# Mutating a minibinder against YbaB

The surface our binder covers is largely helical, with nonpolar side chains bordered by charged ones, and it draws on both ends of the target's chain. The target is the nucleoid-associated protein YbaB from Mycobacteriaceae, and the binder has 91 residues in four helices.

Target: MSRAERASETIGALLDAVYEWEAEVDAFTSTGDDDADVVVTHDGRGRMIEVTIRPGLQEELTVSELEDAVNAEIAHNAKRAQGALDAIGQKFLNKFAHIPEEMANHPVAARFATALRAAE

Starting binder: SKFPIEFLLFFIAFVAFVSDYRDDLDDEDRRKVVKIIIRMIKRFKIFGMMEELIQLAKNRGGESTAEDLEEIYDFIVDFIEKFEDDEDDDD

Here is the predicted structure of the unmutated complex.
């Protein structure tokens, strides 16, 4: 396979993978337990798109307690959503476990990897 | 929250790889490269991460490391500018 053919195939595969990753992220939602006092849904951009409060909870709690319960569940569900989105990102990277040697071993990439280790 | 370092390394490897083949790409492949670059920069905050790494190296007194990172940053910027100019060419 020629250099130009390898480059063209790599570019096409990467573009397809980027579109697939975007489709998964755009379709992603993460929702908490539906029997909880507060149920929160986050989307693939980390936006909170729905909050549901168990009917009657506002009669059981002060306003401050209700705010605390809502904020706690927002934070908890955001963490859950981020973990799932990280897994989607890892799936994208795994498609390129066998990237072309010219790409994997490129001197600029090696130079960056060396600088990154030194910066950490 | 940090952008995953793995994406940044992959992006830099991709840019370097494509830079070696720039003259061999037809117009369709050039358009695909531009699409990839724009989407990855926006979605993965590539330049934000590079700026943080350069500053981290400077804060730690790693002048040589910071210079290496700055050269790579400039390489990416120069690549994008030249590729966009080629994409906009009437030829």
């Amino acid at each position: 396979m020629s250099r130009a053919e390898r480059a063209s195939e790599t570019i096409g595969a990467l573009l397809d993978a980027v579109y697939e990753w975007e489709a998964e992220v755009d379709a992603f939602t993460s929702t908490g337990d539906d029997d909880a006092d507060v149920v929160v849904t986050h989307d693939g951009r980390g936006r909170m798109i729905e909050v549901t409060i168990r009917p009657g909870l506002q009669e059981e709690l002060t306003v401050s307690e209700l705010e605390d319960a809502v904020n706690a569940e927002i934070a908890h569900n955001a963490k859950r959503a981020q973990g799932a989105l990280d897994a989607i990102g890892q799936k994208f990277l795994n498609k390129f476990a066998h990237i072309p040697e010219e790409m994997a071993n490129h001197p600029v990439a090696a130079r960056f990897a060396t600088a990154l280790r030194a910066a950490e | 929250s940090k952008f995953p370092i793995e994406f940044l390394l992959f992006f830099i490897a991709f840019v370097a790889f494509v830079s070696d083949y720039r003259d061999d790409l037809d117009d369709e492949d050039r358009r695909k490269v531009v699409k990839i670059i724009i989407r990855m920069i926006k979605r993965f905050k590539i330049f934000g991460m590079m700026e943080e790494l350069i500053q981290l190296a400077k804060n730690r007194g790693g002048e040589s490391t910071a210079e290496d990172l700055e050269e790579i940053y400039d390489f990416i910027v120069d690549f994008i500018e030249k590729f966009e100019d080629d994409e906009d060419d009437d030829d």

All structures and binding effects here are computed, not measured. Each step mutates the baseline, the best binder so far; mutated residues always belong to the binder.

## Step 1: Arg60 to Gln, Asp68 to Asn, Glu71 to Asp

Predicted binding holds level. On helix 3, Gln60 keeps a hydrogen bond to the target's Ala119 backbone but releases Glu120. On helix 4, Asn68 hydrogen-bonds to target Arg111 while Asp71 retains a salt bridge, so one acid may suffice. The baseline stays.

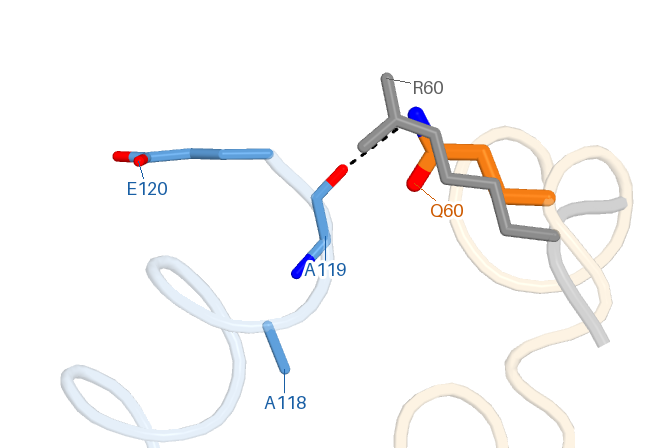
Arg60 to Gln near target Ala119 and Glu120, with the old side chain gray, the new one orange and target residues blue. In every panel, a dashed line is a polar contact in that particular model; some don't hold up in repeat predictions, and the text doesn't count them.

## Step 2: Ala16 to Gly

This mutation is predicted to boost binding and enters the baseline. The helix 1 methyl group that touched target His106 and Val108 disappears, while the backbone hydrogen bond to His106 survives. Binder Ile12 now reaches Val108, so removing bulk may let the helix settle closer.

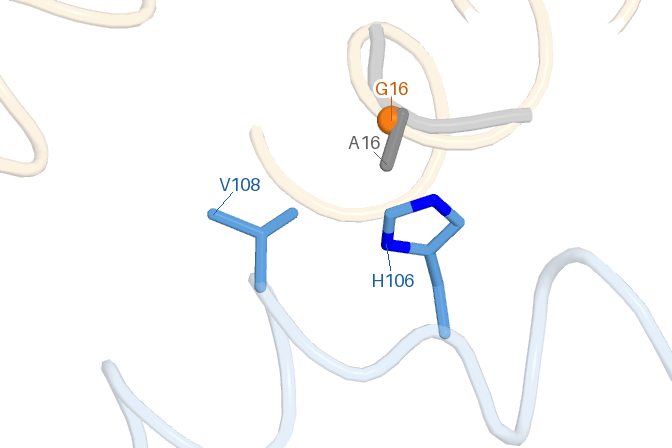
Ala16 to Gly beside target His106 and Val108.

## Step 3: Phe3 to Tyr, Leu53 to Ala

Computed binding is essentially unchanged, and neither is kept. Tyr3 on helix 1 leaves target Gly89, Gln90 and Leu93, while Ala53 on helix 3 only grazes target Phe112 and Leu116. The lost contacts appear dispensable.

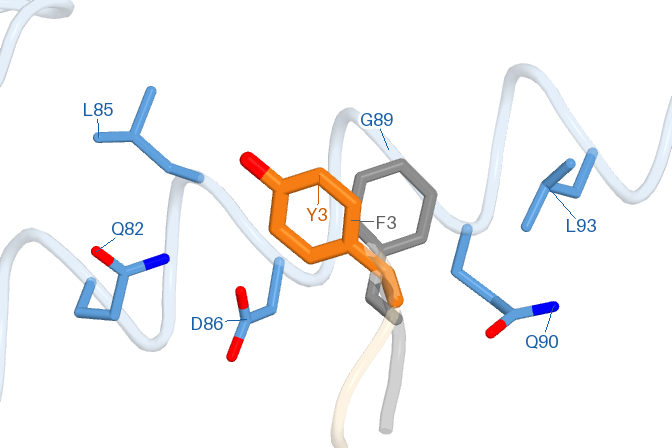
Phe3 to Tyr near target Gly89, Gln90 and Leu93.

## Step 4: Phe3 to Ile, Phe17 to Leu

The pair brings a large predicted loss and is dropped. Ile3 disengages, and Leu17 on helix 1 gains target Thr10 but loses Pro100 and Glu102. Since position 3 let go harmlessly before, the missing ring at 17 is the likelier cause.

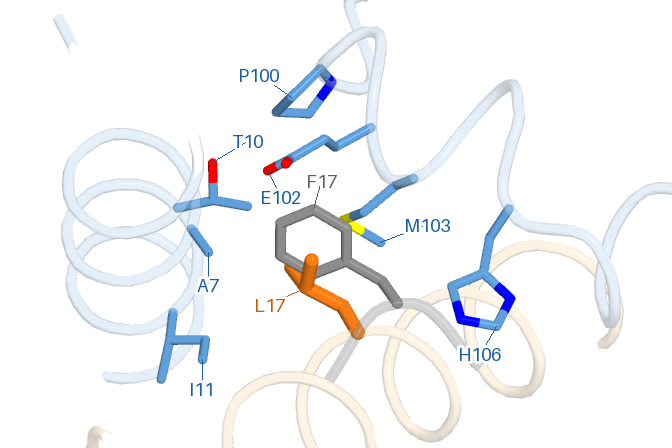
Phe17 to Leu among target Ala7, Thr10, Pro100, Glu102 and Met103.

## Step 5: Asp24 to Glu

This scores level with the baseline, which stands. Asp24, late in helix 1, has no lasting target contact, and the longer Glu merely brushes target Arg3 and Ala4.

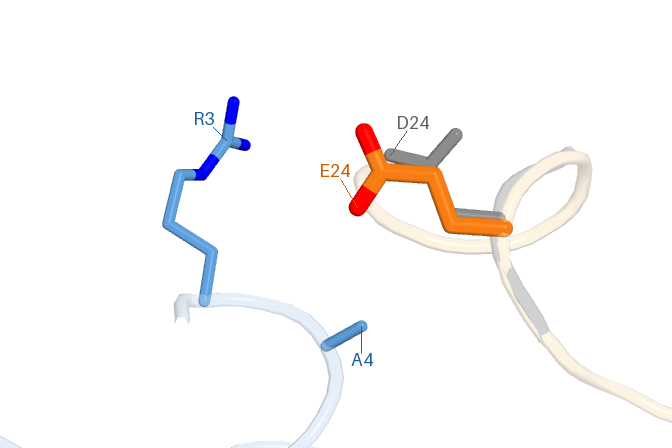
Asp24 to Glu near target Arg3 and Ala4.

## Step 6: Phe7 to Tyr, Ile12 to Val, Glu71 to Asp

We see no predicted gain or loss, and keep none. On helix 1, Tyr7 still meets target Phe92 and Leu93, adding Gly89, and Val12 retains Val108 and Phe112. Asp71 preserves the bridge to target Arg111. Each replacement conserves its predecessor's main chemistry.

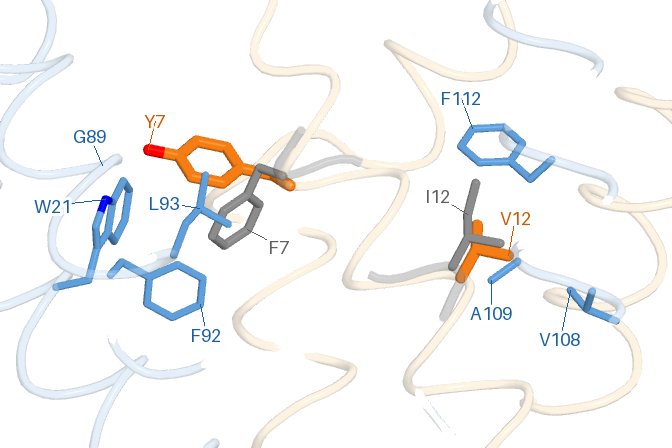
Phe7 to Tyr and Ile12 to Val with target Phe92, Leu93, Val108 and Phe112.

## Step 7: Ile12 to Leu

Computed binding hardly moves, so Ile stays. Leu12 holds target Phe112 but gives up Val108, suggesting that the position accepts various aliphatic shapes.

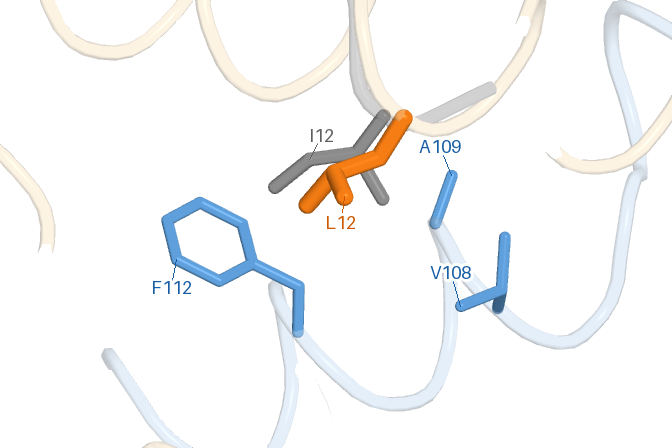
Ile12 to Leu beside target Val108 and Phe112.

## Step 8: Ile5 to Asn

Predicted binding is steady, and the baseline remains. Near the start of helix 1, Asn5 rests against target Leu116 as Ile did, so this contact apparently tolerates a polar side chain.

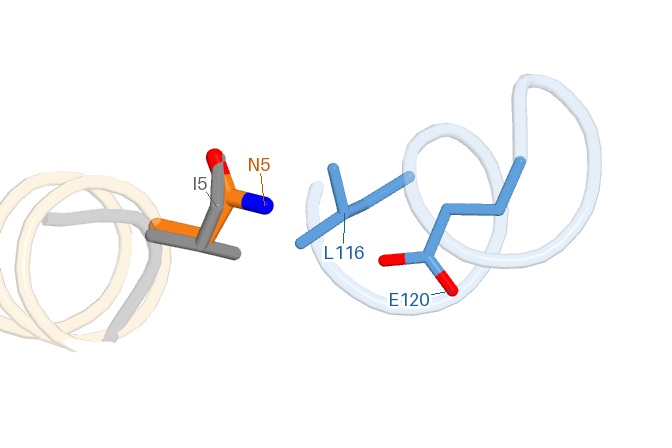
Ile5 to Asn near target Leu116 and Glu120.

## Step 9: Phe7 to Ser, Ile36 to Met, Leu53 to Glu

Computed binding goes down sharply, and all are discarded. Ser7 loses target Phe92, and Glu53 loses Phe112. On helix 2, Met36 shifts from target Ile11, Leu14 and Leu15 to Val18, Tyr19 and Glu22. Several nonpolar patches are disturbed together, so no single cause emerges.

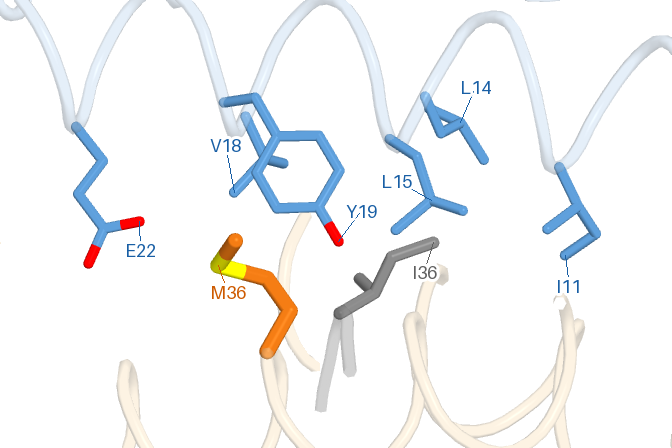
Ile36 to Met along target Ile11, Leu14, Leu15, Val18, Tyr19 and Glu22.

## Step 10: Ala13 to Leu, Asp29 to Ser, Lys32 to Trp

This set scores far below the baseline and is dropped. Leu13 on helix 1 extends beyond target Met103 to Ala104 and Ala109. On helix 2, Ser29 loses the hydrogen bond to target Ser8, and Trp32 keeps Leu15 but loses Ile11. A loosened helix 2 may outweigh the added contacts.

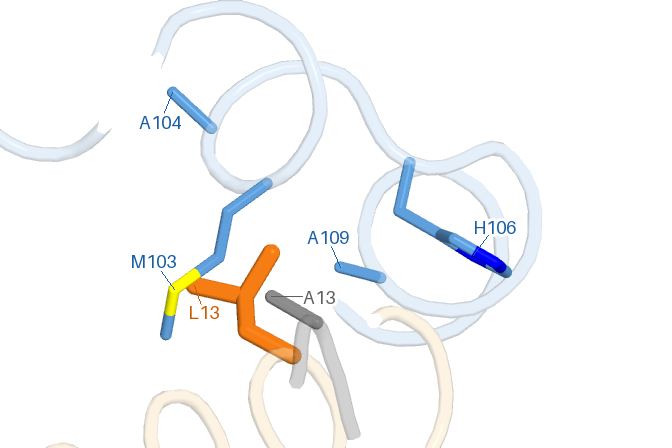
Ala13 to Leu near target Met103, Ala104 and Ala109.

## Step 11: Phe14 to Tyr, Glu71 to Thr

Predicted binding is weaker, so neither stays. Tyr14 on helix 1 keeps target Leu14 and Met103 but loses Ile11, perhaps because a hydroxyl suits these greasy surroundings poorly. Thr71 cannot form the salt bridge to target Arg111, which could also matter.

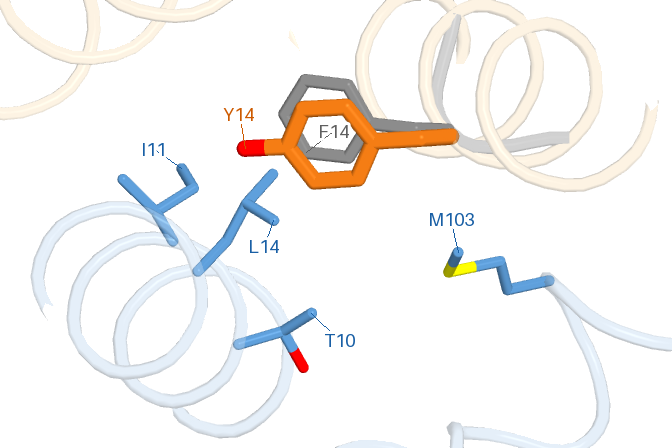
Phe14 to Tyr among target Ile11, Leu14 and Met103.

## Step 12: Asp20 to Phe

The mutation is predicted to diminish binding and is set aside. Asp20 on helix 1 hydrogen-bonds to target His106, whereas Phe lies against Arg3 instead. Ring contact seemingly cannot replace that polar link.

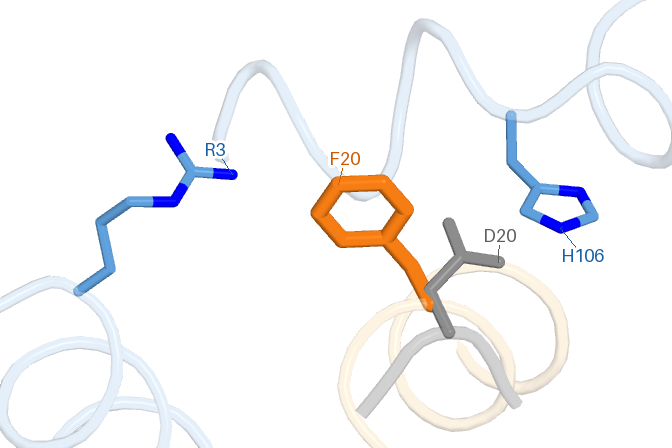
Asp20 to Phe near target Arg3 and His106.

## Step 13: Leu9 to Ile, Phe75 to Tyr

The result is a predicted tie, leaving the baseline in place. Ile9 on helix 1 releases target Ala109 but holds Phe112, and Tyr75 on helix 4 still covers Val108. The main nonpolar contacts survive.

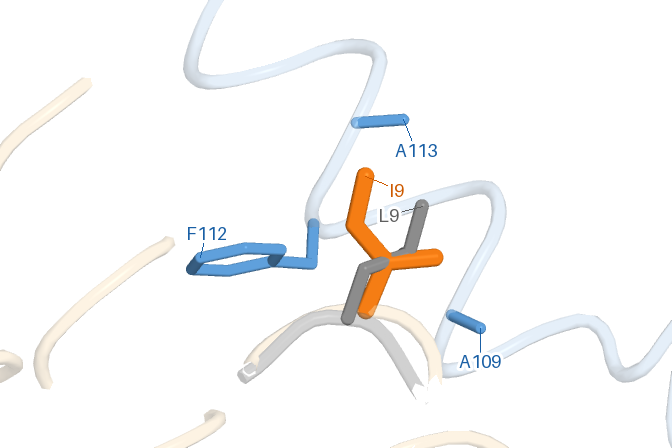
Leu9 to Ile beside target Ala109 and Phe112.

## Step 14: Ile5 to Asn, Phe17 to Trp, Tyr21 to Val

Computed binding goes up, and all three join the baseline. Trp17 keeps the old ring's partners and adds target Thr10 and Ile11. Val21, one turn along helix 1, surrenders a hydrogen bond to target Arg3 and scarcely reaches Ala7. Asn5, neutral alone, still touches target Leu116. The larger ring plausibly helps, perhaps using room freed at 21, but its effect is not isolated.

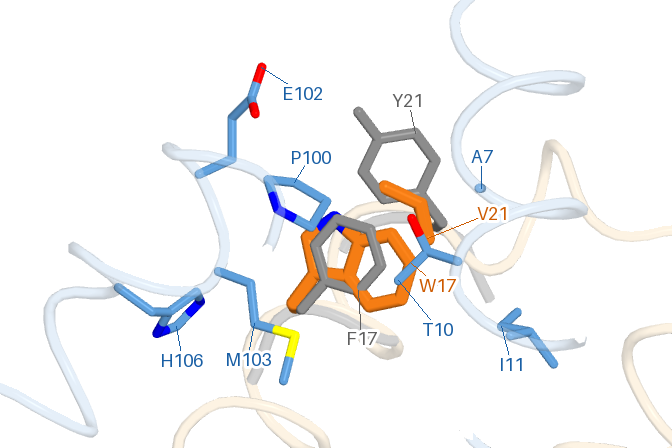
Phe17 to Trp and Tyr21 to Val with target Ala7, Thr10, Ile11 and Met103.

## Step 15: Ala13 to Gln, Phe44 to Met

This pair gives a predicted gain and becomes the baseline. Gln13 reaches target Met103, Ala104 and Ala109, as Leu did, but also hydrogen-bonds to the Ala104 backbone. Met44 on helix 2 preserves contact with target Trp21. The new bond is a reasonable explanation, though either mutation could contribute.

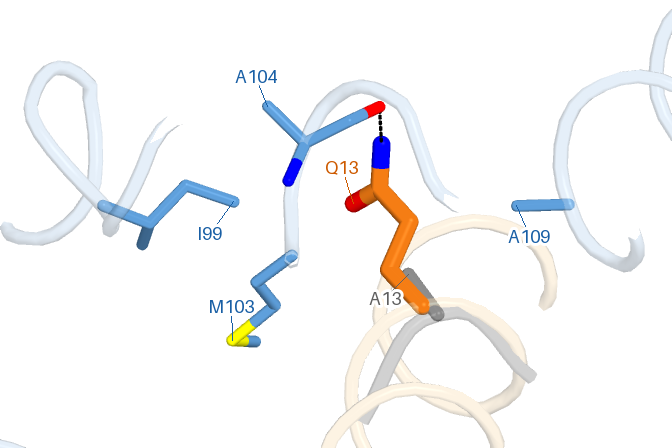
Ala13 to Gln beside target Met103, Ala104 and Ala109.

## Step 16: Gln13 to Ala, Ile36 to Leu, Arg43 to Ile

Predicted binding is much weaker, and the baseline stands. Ala13 forfeits the bond to target Ala104, and Ile43 on helix 2 loses salt bridges to target Glu22 and Asp26. Leu36 keeps its partners and adds target Val18, so the lost polar links look more responsible.

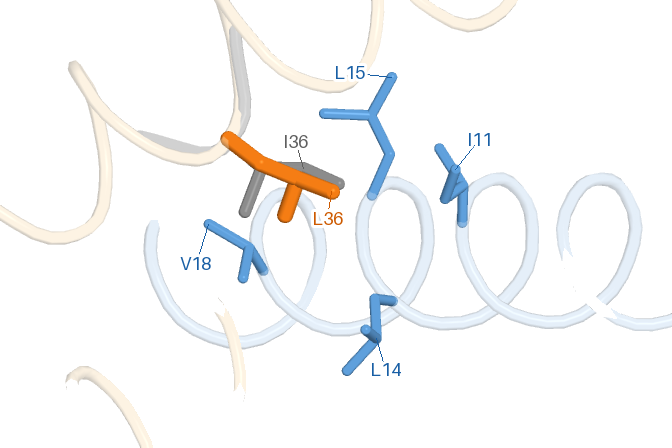
Ile36 to Leu against target Ile11, Leu14, Leu15 and Val18.

## Step 17: Leu8 to Arg, Leu9 to Asn, Met50 to Gln

A large predicted loss rules out this set. The original side chains, from helices 1 and 3, all touch target Phe112, and none of their polar replacements does. Stripping that ring's nonpolar cover probably explains the drop.

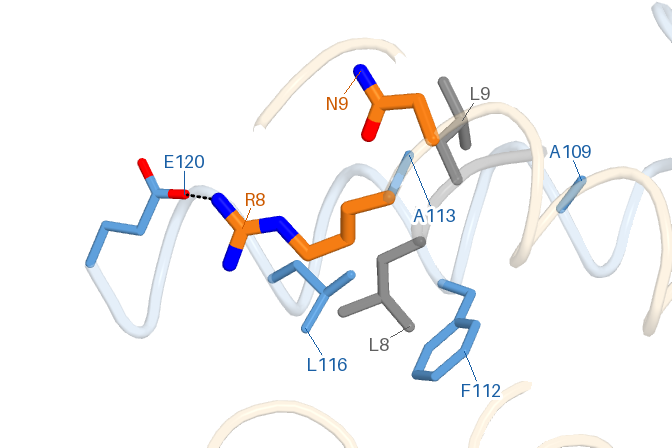
Leu8 to Arg and Leu9 to Asn near target Ala109, Phe112 and Leu116.

## Step 18: Leu8 to Ile, Lys32 to Glu

The pair scores below the baseline and is not kept. Ile8 still meets target Phe112, while Glu32 retains Leu15 but loses Ile11, as Trp32 did. Lysine's long carbon chain may fit better, although binder Asn5 also loses a hydrogen bond to target Glu120.

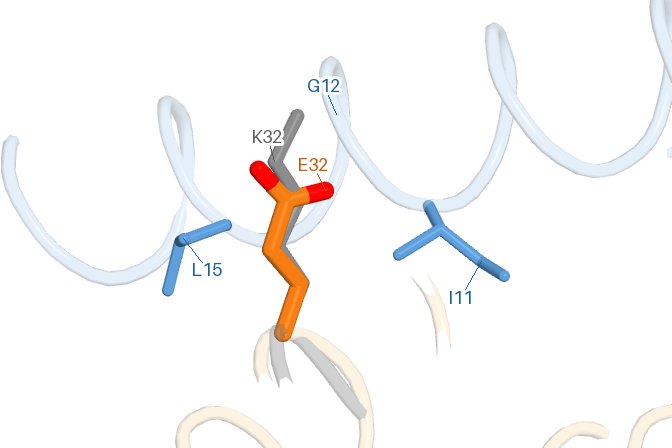
Lys32 to Glu near target Ile11 and Leu15.

## What the target asks of a binder

The best design comes from step 15 and carries Asn5, Gln13, Gly16, Trp17, Val21 and Met44. Its predicted binding is much stronger than the starting binder's, with a confidently modelled interface.

Final binder: SKFPNEFLLFFIQFVGWVSDVRDDLDDEDRRKVVKIIIRMIKRMKIFGMMEELIQLAKNRGGESTAEDLEEIYDFIVDFIEKFEDDEDDDD

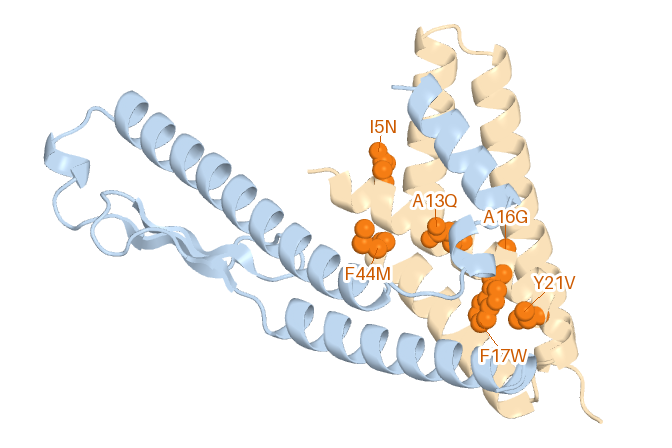
The final complex, with the target pale blue, the binder pale orange and side chains that differ from the start as orange spheres.

The predictions favor a largely nonpolar helix 1. Binder positions 8, 9 and 12, backed by Met50, suit aliphatic side chains around target Phe112. Rings suit 7, 10 and 14, facing target Phe92, Leu93, Leu14 and Met103. Glycine is preferred at 16, and the best design pairs a large aromatic at 17 with a small residue at 21. On helix 2, Lys32 and Ile36 cover target Ile11 and Leu15.

Favored polar links join binder Gln13 to the target's Ala104 backbone, Asp20 to His106, Asp29 to Ser8, Arg43 to Glu22 and Asp26, and an acid at 71 to Arg111. Positions 3, 5, 24 and 60 appear more forgiving.

The predictions discourage polar replacements around target Phe112, shrinking the rings at binder positions 7 or 17, and trading polar links for nonpolar bulk. Most of these lessons come from combined mutations, so each individual assignment remains an inference.